Scientist: What surface does the binder cover on this target, a putative TorF family porin from Idiomarina?

Colleague: Mostly a stretch of beta strands, rich in aromatic and aliphatic side chains with polar ones scattered among them. The structures are computed rather than measured, and so is every verdict on whether binding strengthens, weakens or holds.

Scientist: The target sequence is MHLKAINIALFAGFLISGTAQASWDLTATATSDYLFNGVTQTDGDPALQFIANKNFDSGWYAGGFASNVDFGDDTWLELDAFGGRYWQINDEIGVELGALYYSYYGDGSDINYGETTAAVDISDFRFQLWYAWDYAGSDAKHLVAAVSYQVYSDGKNGVNVGFNQSRSLDSEDFQWDTRDHYNHAWIAYDRNWQQWNFMVSYNHTTLSSDWGGGNTLAANVTYTF

The starting 63-residue minibinder is KNPYSRYAIYSDEETTDEEIEKKVIELLELYKATDDPKIKVLFAIAISFLLIGNPSVYEKLFG

Predicted structure:
């Protein structure tokens, strides 16, 4: 298998030019079902995932993500690069701008695409938008709007809820089941223990299981190296 | 606080070059211990993430 190096070269260029002594935080996750906005990326099967990230004192961050995927073709690997900047405005309000690039490998369709994102944290709420100009390689513009809320946290246990809508802005180029949008609502419980985090989530979408949606219970175990 | 929630990233302390080197060695042992070629690729990617972000460690181990 030949991995494309284009995203790695861009990522390495950023890190080499500005971060000779930078360090990365790394996590590994085993998940029962890789859900992306509530839609399975593994056809309901497990995934092994890695996230690496560096936060700088300035509020800049850069990182990468890798996971296996299953779209019913030969595509089996997702490799993402991301970066952005976070500003803490005061004790209650934070603002974020960022960008991501998703790339996929194995002899499947070319579905690689990028997104830009903006978020506002207000107390325990987070509001976020993602914009894609070529969603999943379809030429469609696409928008995700999300809100989440931390219902409970005692430093060891957490309960979070959230809602997001995914919307194609070019329905002639991309739709789900003859629609230009779908909704995702979720609730998650997580627990920390040393370097481990355990999470169970319940996810509901307005997409049928034929489109990778529906109602899904997912469990994740994450280790922080 | 890091508000970057899509990837669930957490870090509240800087990691030293020695700690990064240790993580790379641990991942290399996991890479050697698995027989599944796709899982080996995922470990190799994780190692690559750490080395790209820490060129001094890359030079020490492989330079």
């Amino acid at each position: 298998m030949h991995l494309k190096a284009i995203n790695i070269a861009l990522f390495a260029g950023f890190l080499i030019s500005g971060t000779a002594q930078a360090s990365w935080d790394l996590t590994a996750t085993a998940t029962s079902d890789y859900l992306f906005n509530g839609v399975t990326q593994t056809d309901g099967d497990p995934a092994l995932q890695f996230i690496a990230n560096k936060n700088f004192d300035s509020g800049w961050y850069a990182g990468g993500f890798a996971s296996n995927v299953d779209f019913g073709d030969d595509t089996w690997l997702e490799l993402d690069a991301f970066g952005g900047r976070y500003w803490q405005i005061n004790d209650e309000i934070g603002v974020e701008l960022g960008a991501l690039y998703y790339s996929y490998y194995g002899d499947g369709s070319d579905i690689n695409y990028g997104e830009t994102t903006a978020a506002v944290d207000i107390s325990d709420f987070r509001f976020q938008l993602w914009y894609a100009w070529d969603y999943a390689g379809s030429d469609a513009k696409h928008l995700v709007a999300a809100v989440s809320y931390q219902v409970y946290s005692d430093g060891k246990n957490g309960v979070n809820v959230g809602f997001n809508q995914s919307r194609s802005l070019d329905s002639e180029d991309f739709q789900w089941d003859t629609r230009d949008h779908y909704n995702h609502a979720w609730i998650a419980y997580d627990r920390n223990w040393q370097q481990w985090n355990f999470m169970v989530s319940y996810n509901h979408t307005t997409l049928s299981s034929d489109w990778g949606g529906g109602n899904t219970l997912a469990a994740n175990v994450t280790y922080t190296f | 606080k890091n508000p970057y929630s899509r990837y669930a990233i957490y870090s509240d302390e800087e990691t030293t070059d020695e700690e990064i080197e240790k993580k790379v060695i641990e991942l290399l042992e996991l890479y050697k211990a698995t027989d599944d070629p796709k899982i080996k690729v995922l470990f190799a990617i994780a190692i690559s993430f750490l080395l790209i972000g820490n060129p001094s460690v890359y030079e020490k181990l492989f330079g």

Each round mutates the baseline, the best binder so far. What does Ile20Leu + Leu27Asp, in the first helix, do?

Colleague: It is a large predicted loss. Binder Ile20 originally rests on target Trp24, and binder Leu27 on target Leu26 and Phe225. The variant cannot be placed reliably, but a charge against that greasy patch is a likelier problem than the conservative leucine.

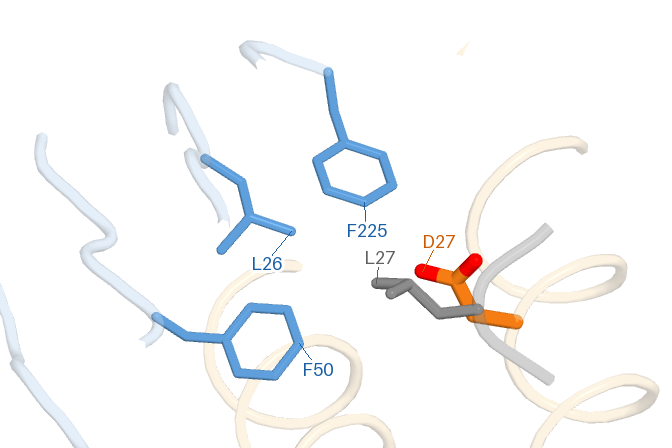
Leu27Asp, overlaid on the earlier pose, near target Leu26, Phe50 and Phe225, with the old side chain gray, the new one orange and target residues blue. In every panel, a dashed line is a polar contact in that particular model; some don't hold up in repeat predictions, and the text doesn't count them.

Scientist: And Tyr7His + Tyr10Phe + Lys23Arg?

Colleague: That is predicted to be tolerated, though the baseline stays. In the binder's N-terminal loop, Tyr7 lies against target Ile51, Phe65, Phe82 and Leu100 and hydrogen-bonds to Asp80, whereas histidine only grazes Ile51. Perhaps in compensation, the new Phe10 meets target Asn55, and Arg23 adds a hydrogen bond to the target's Trp24 backbone.

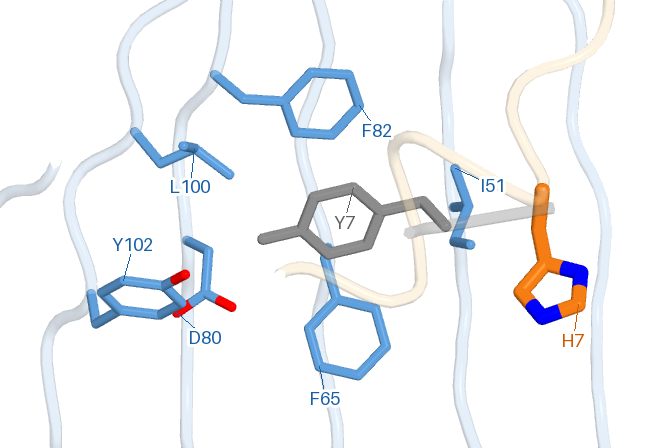
Tyr7His beside target Ile51, Phe65, Asp80, Phe82 and Leu100.

Scientist: How about Ser5Asp + Glu13His + Val41Leu + Ile52Trp?

Colleague: It underperforms in silico. Asp5 turns a hydrogen bond with target Arg126 into a salt bridge, Leu41 stays on target Trp76, and His13 hardly engages. But Trp52, just past the second helix, loses isoleucine's contact with target Leu15, and the binder shifts, shedding other contacts that may outweigh the salt bridge.

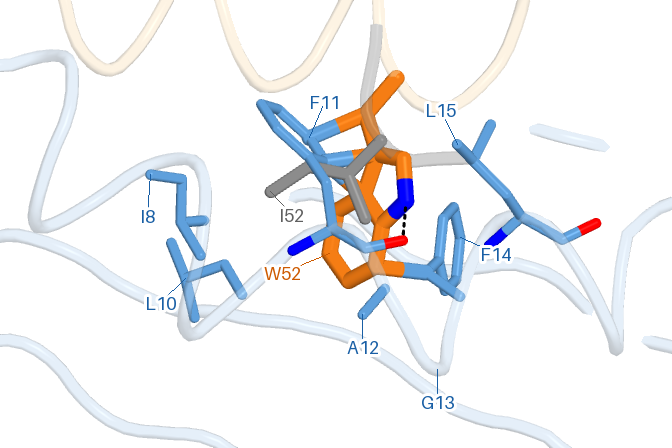
Ile52Trp near target Phe11, Phe14 and Leu15.

Scientist: What about Asn2Thr + Ser5Glu, near the N-terminus?

Colleague: The calculation is neutral, so neither is kept. Binder position 2 has no lasting contact either way. Glu5 and the binder's Pro3 backbone both let go of target Arg126, which suggests those hydrogen bonds are dispensable.

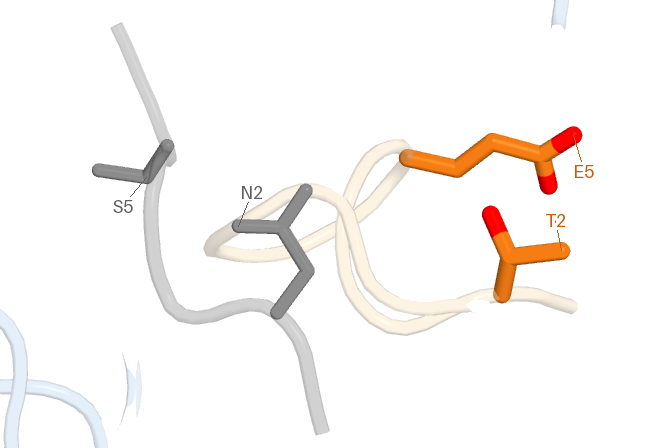
Asn2Thr + Ser5Glu, with the old binder overlaid on the new pose and no target residue close enough to draw.

Scientist: And Tyr7His + Leu42Ile?

Colleague: Strongly disfavored by the calculation. His7 moves to target Tyr61. In the second helix, Leu42 sits against target Leu48, Phe50, Ala66 and Ser67; isoleucine keeps the first two and reaches Trp76, but leaves the others. Binder Ile45 and Phe49 also leave target Ala66. Since His7 was tolerated earlier, I suspect isoleucine's branching near the backbone unseats the helix.

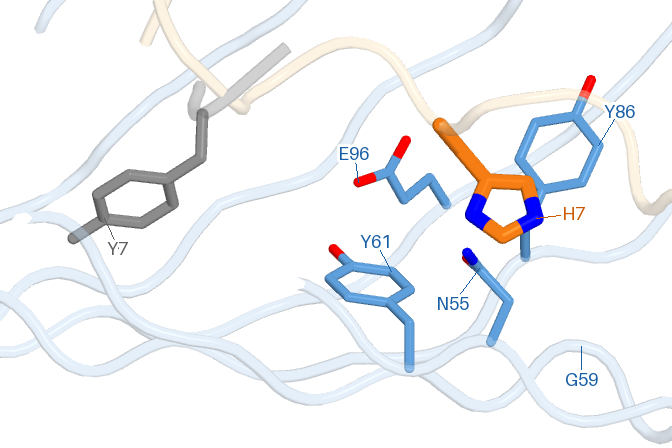
Tyr7His near target Asn55, Tyr61 and Tyr86, with the old binder overlaid on the new pose.

Scientist: How does Tyr4Phe + Leu27Arg fare?

Colleague: It underperforms badly in silico, with no trustworthy placement. Phenylalanine retains the ring that binder Tyr4 lays on target Tyr61 and Phe82. The likelier cause is again a charge replacing binder Leu27 at a hydrophobic patch.

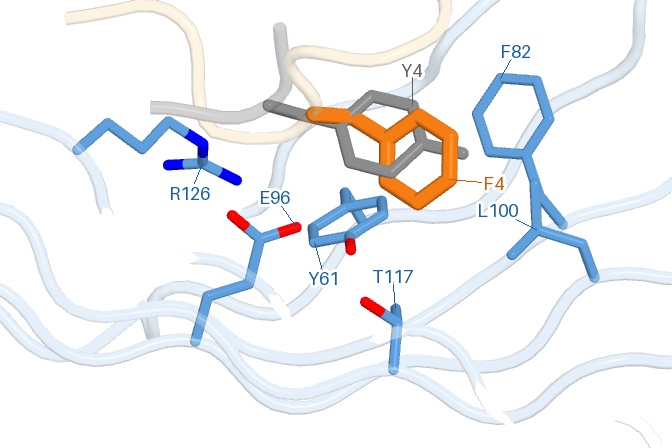
Tyr4Phe beside target Tyr61, Phe82 and Leu100.

Scientist: What of Pro3Arg + Ile9Pro + Leu42Ile?

Colleague: The predicted loss is large. Arg3 stays on target Tyr86 without proline's backbone bond to Arg126, and Pro9 trades target Ile51 and Asn53 for Thr27. Ile42 retains only target Phe50, and binder Phe49 again leaves target Ala66. That repeated pattern points to Leu42Ile without isolating it.

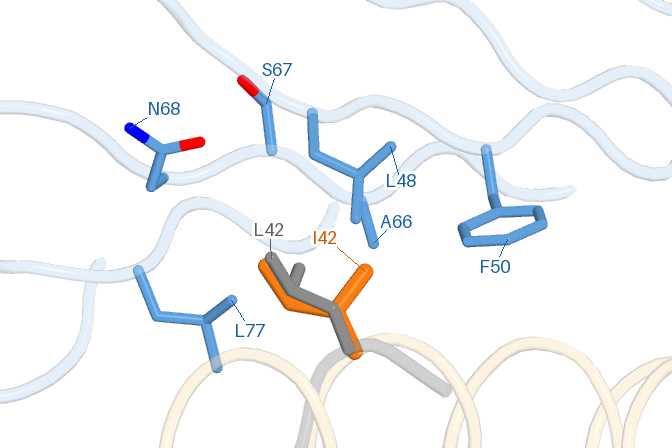
Leu42Ile among target Leu48, Phe50, Ala66 and Ser67.

Scientist: And Asn2Leu + Tyr10Phe + Phe43Val?

Colleague: This is predicted to be advantageous, and all three enter the baseline. Leu2 has no stable partner, Phe10 skims target Asp25 as tyrosine did, and Val43 still touches target Phe50. The binder shifts, bringing its Ile39 onto target Leu48 while its Pro3, Tyr4 and Ile52 lose contacts. The smaller valine may let the second helix settle, but the contacts don't clearly explain the gain.

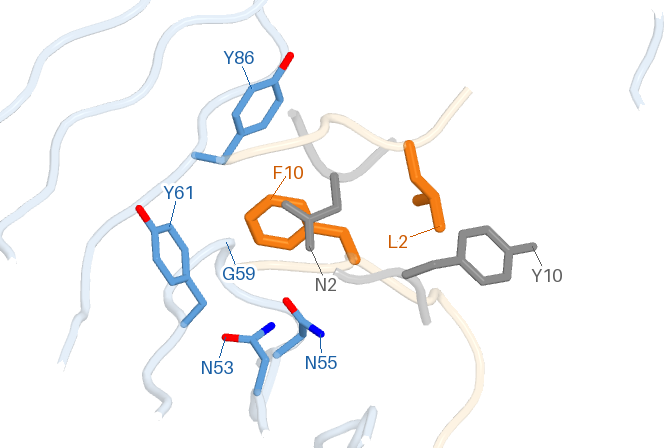
Asn2Leu and Tyr10Phe near target Asn53, Asn55, Tyr61 and Tyr86.

Scientist: What does Tyr4Leu + Glu13Met + Leu50Ile do?

Colleague: The calculation disfavors it. Binder loop positions 4 and 13 have little or no contact before or after. In the second helix, Leu50 spans target Trp24 and Leu26, while isoleucine reaches only Trp24, so leucine's shape may fit better.

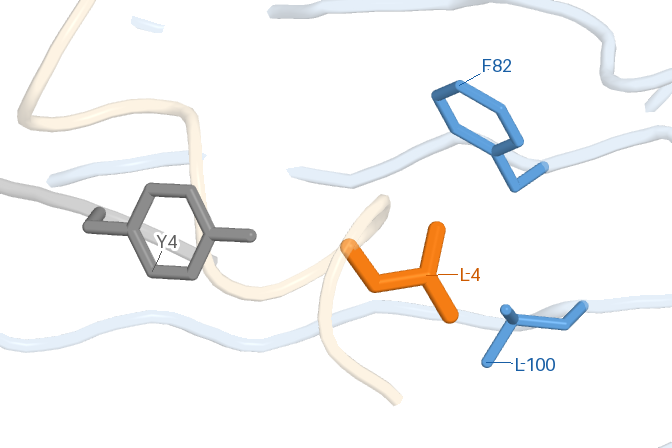
Tyr4Leu near target Phe82 and Leu100, with the old binder overlaid on the new pose.

Scientist: And Phe10Tyr + Glu14Leu + Gly53Leu, all in loops?

Colleague: A predicted loss. Tyr10 gives up a faint contact with target Asp25, yet Leu14 settles against target Gln21 and Ala22, and Leu53 against target Trp24 and Lys54. The added packing doesn't account for the result; possibly the loop needs glycine's flexibility.

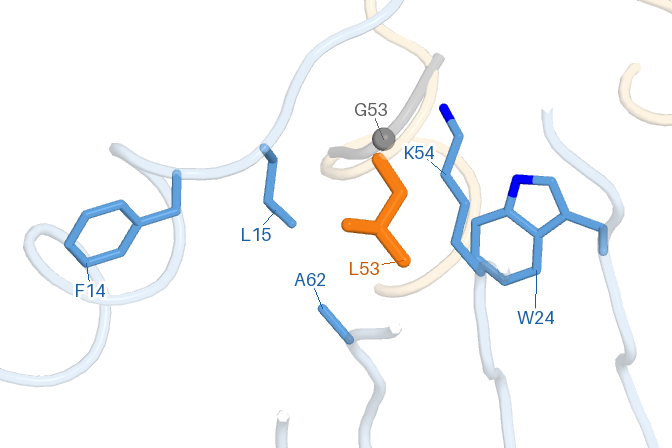
Gly53Leu near target Leu15, Trp24 and Lys54.

Scientist: How about Glu13Thr + Ile20Phe + Leu42Ala?

Colleague: It is predicted to be severely damaging, and no dependable complex emerges. Binder Glu13 only brushes target Ser23. More plausibly, alanine leaves a gap where Leu42 met target Leu48 and Phe50, or Phe20 crowds target Trp24.

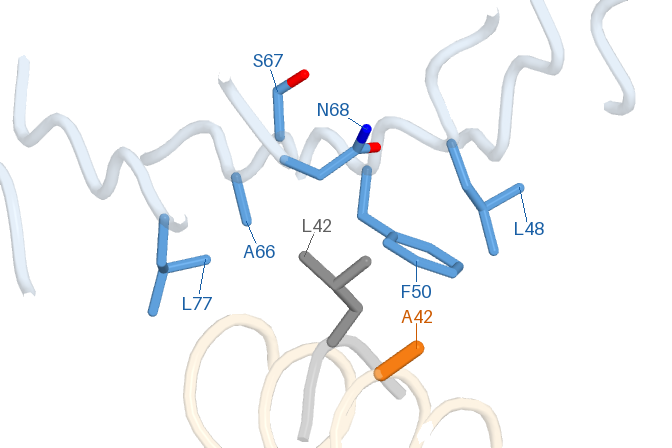
Leu42Ala among target Leu48, Phe50, Ala66 and Ser67.

Scientist: And Leu27Tyr + Ile52Lys + Asn54Leu?

Colleague: It falls far short of the baseline in silico, again without a credible placement. Binder Ile52 and Asn54 have little contact to lose, which casts suspicion on position 27. Aspartate, arginine and tyrosine there all accompany large losses, so the patch at target Leu26 and Phe225 may need a compact, nonpolar partner.

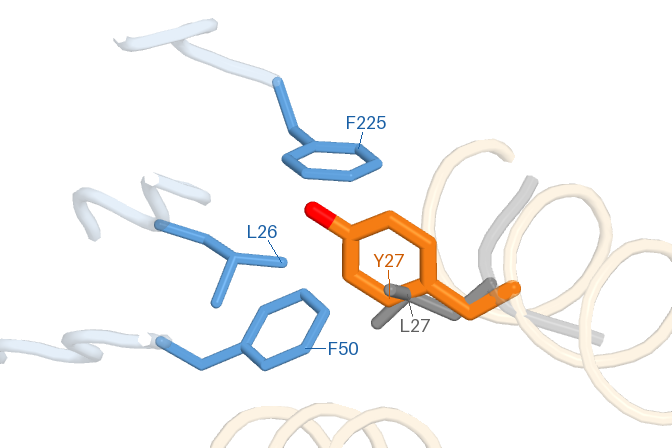
Leu27Tyr, overlaid on the earlier pose, near target Leu26, Phe50 and Phe225.

Scientist: What happens with Pro3Arg + Tyr7His?

Colleague: The pair outperforms the baseline in silico and replaces it. Where proline had no partner, Arg3 lies against target Phe36 and Trp130, hydrogen-bonds to Asn37 and forms a salt bridge with Glu115. Aromatic rings beside an acid suit arginine's flat, positive tip. Binder position 7 moves from target Ile51 to Tyr86, and binder Lys1 gains hydrogen bonds to target Tyr34, Gln41 and Glu78. Both mutations appeared in losing variants, so their value seems to depend on the surrounding sequence.

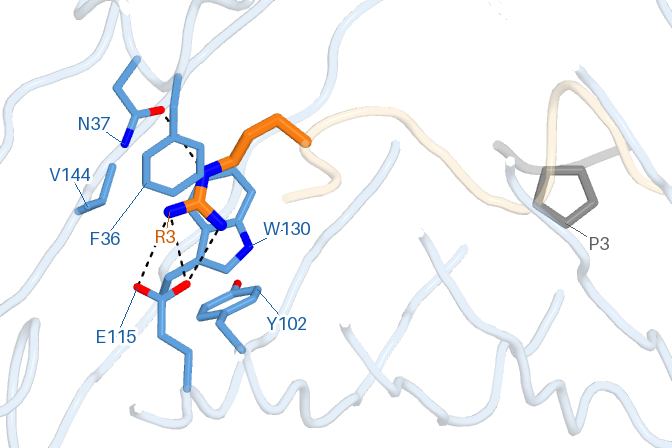
Pro3Arg near target Phe36, Asn37, Glu115 and Trp130, with the old binder overlaid on the new pose.

Scientist: And Arg6Pro + Lys23Arg?

Colleague: That is predicted to be damaging. Arg6 only grazes target Tyr61 and Glu96, while proline nestles against Tyr61 and Phe82. In the first helix, Arg23 keeps target Phe225 and bonds to the Trp24 backbone, but loses Leu26. Binder Lys1, Thr15 and Glu26 also drop contacts. The cause is unclear, especially as Arg23 was tolerated earlier.

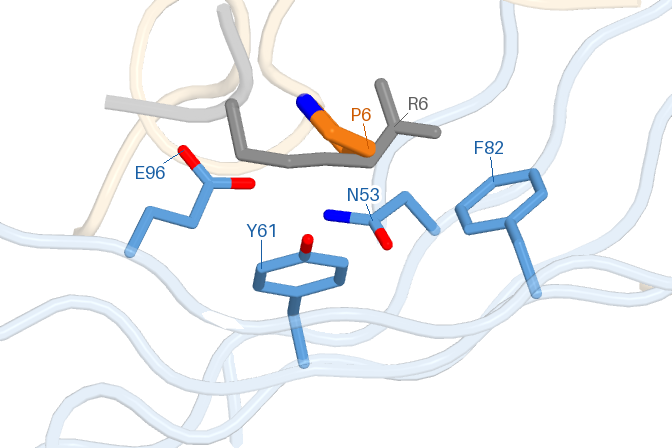
Arg6Pro beside target Asn53, Tyr61, Phe82 and Glu96.

Scientist: What about Arg6Gln + Lys23Met?

Colleague: The calculation heavily disfavors it, and the binder docks differently, with Gln6 barely reaching target Ile6. Met23 touches target Tyr223 and Phe225 but cannot make lysine's hydrogen bond to the Phe225 backbone. That bond, which arginine also makes, may help position the first helix.

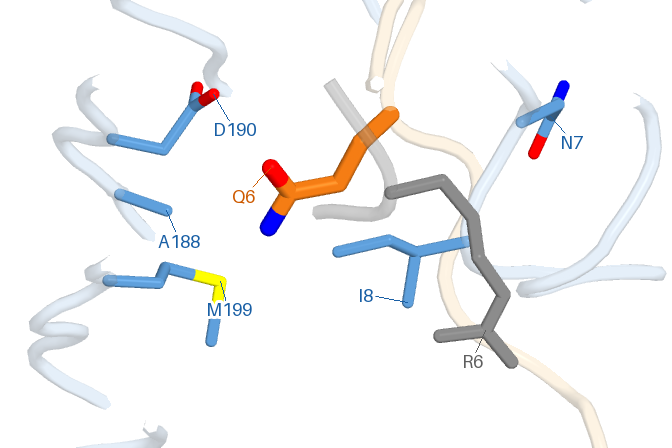
Arg6Gln near target Asn7, Ile8 and Asp190, with the old binder overlaid on the new pose.

Scientist: And Lys1Glu + Leu2Tyr + Tyr4His + Phe10Met?

Colleague: It underperforms in silico. Binder Lys1 has a salt bridge to target Glu78, several hydrogen bonds, and packing against target Phe36, Tyr102 and Tyr113. Glutamate keeps none of this, plausibly repelled by the nearby acids. Binder Leu2 now covers target Ile51, Phe65 and Phe82; tyrosine keeps only Phe65, adding a hydrogen bond to Asp80. Met10 loses target Phe56, and binder position 4 stays unengaged.

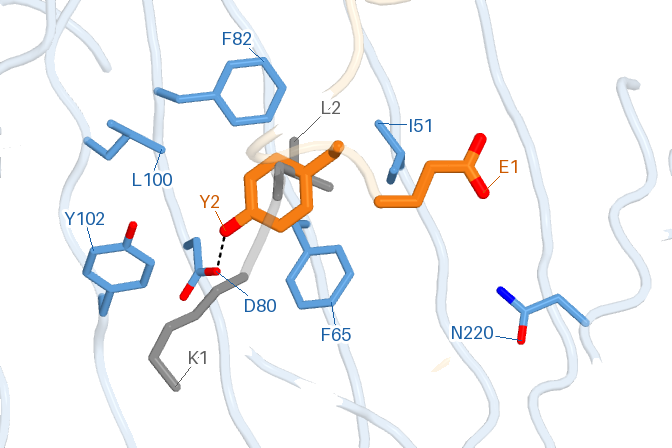
Lys1Glu and Leu2Tyr near target Ile51, Phe65, Asp80 and Tyr102, with the old binder overlaid on the new pose.

Scientist: How does Arg6Pro + Glu26Ile + Pro55Glu + Ser56Lys fare?

Colleague: It is a predicted gain and becomes the baseline. Pro6 fits against target Asn53, Tyr61 and Phe82, while binder Ser5 bonds to target Glu96 and binder His7 to target Asn55. Ile26 keeps glutamate's contact with target Phe225, now with a nonpolar side chain. Glu55 and Lys56, in the third helix, make no lasting contact. Proline also featured in a loss, so it cannot take sole credit.

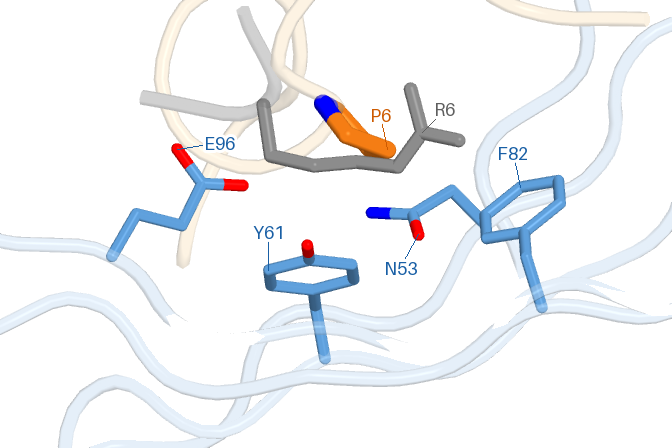
Arg6Pro near target Asn53, Tyr61, Phe82 and Glu96.

Scientist: Which design comes out best overall?

Colleague: That one, with a confidently modelled interface and a large predicted gain over the start. Its sequence is KLRYSPHAIFSDEETTDEEIEKKVIILLELYKATDDPKIKVLVAIAISFLLIGNEKVYEKLFG

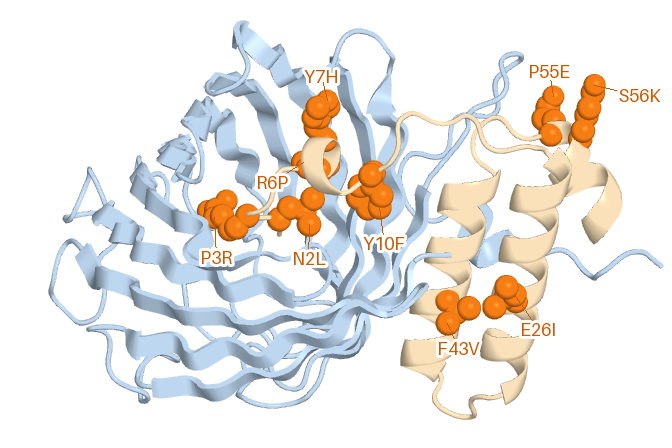
The final complex, with the target pale blue, the binder pale orange and side chains that differ from the start as orange spheres.

Scientist: So what does this target want from a binder?

Colleague: The predictions favor a hydrophobic second helix, with binder Leu42 against target Leu48, Phe50 and Ala66, flanked by Val43, Ile45, Ala46, Phe49 and Leu50. In the first helix, they favor binder Leu27 and Ile26 against target Phe225, with Lys23 bonding to that residue's backbone. At the N-terminus, they favor positive Lys1 and Arg3 facing target Glu78 and Glu115 and their aromatic neighbors, with nonpolar Leu2, Pro6 and Phe10 on the strands.

They disfavor variants with a charge or tyrosine at binder position 27, isoleucine or alanine at 42, isoleucine at 50, methionine at 23, or an acid at 1. Because mutations always came in groups, each preference is an inference, best supported by the repeated losses at binder positions 27 and 42.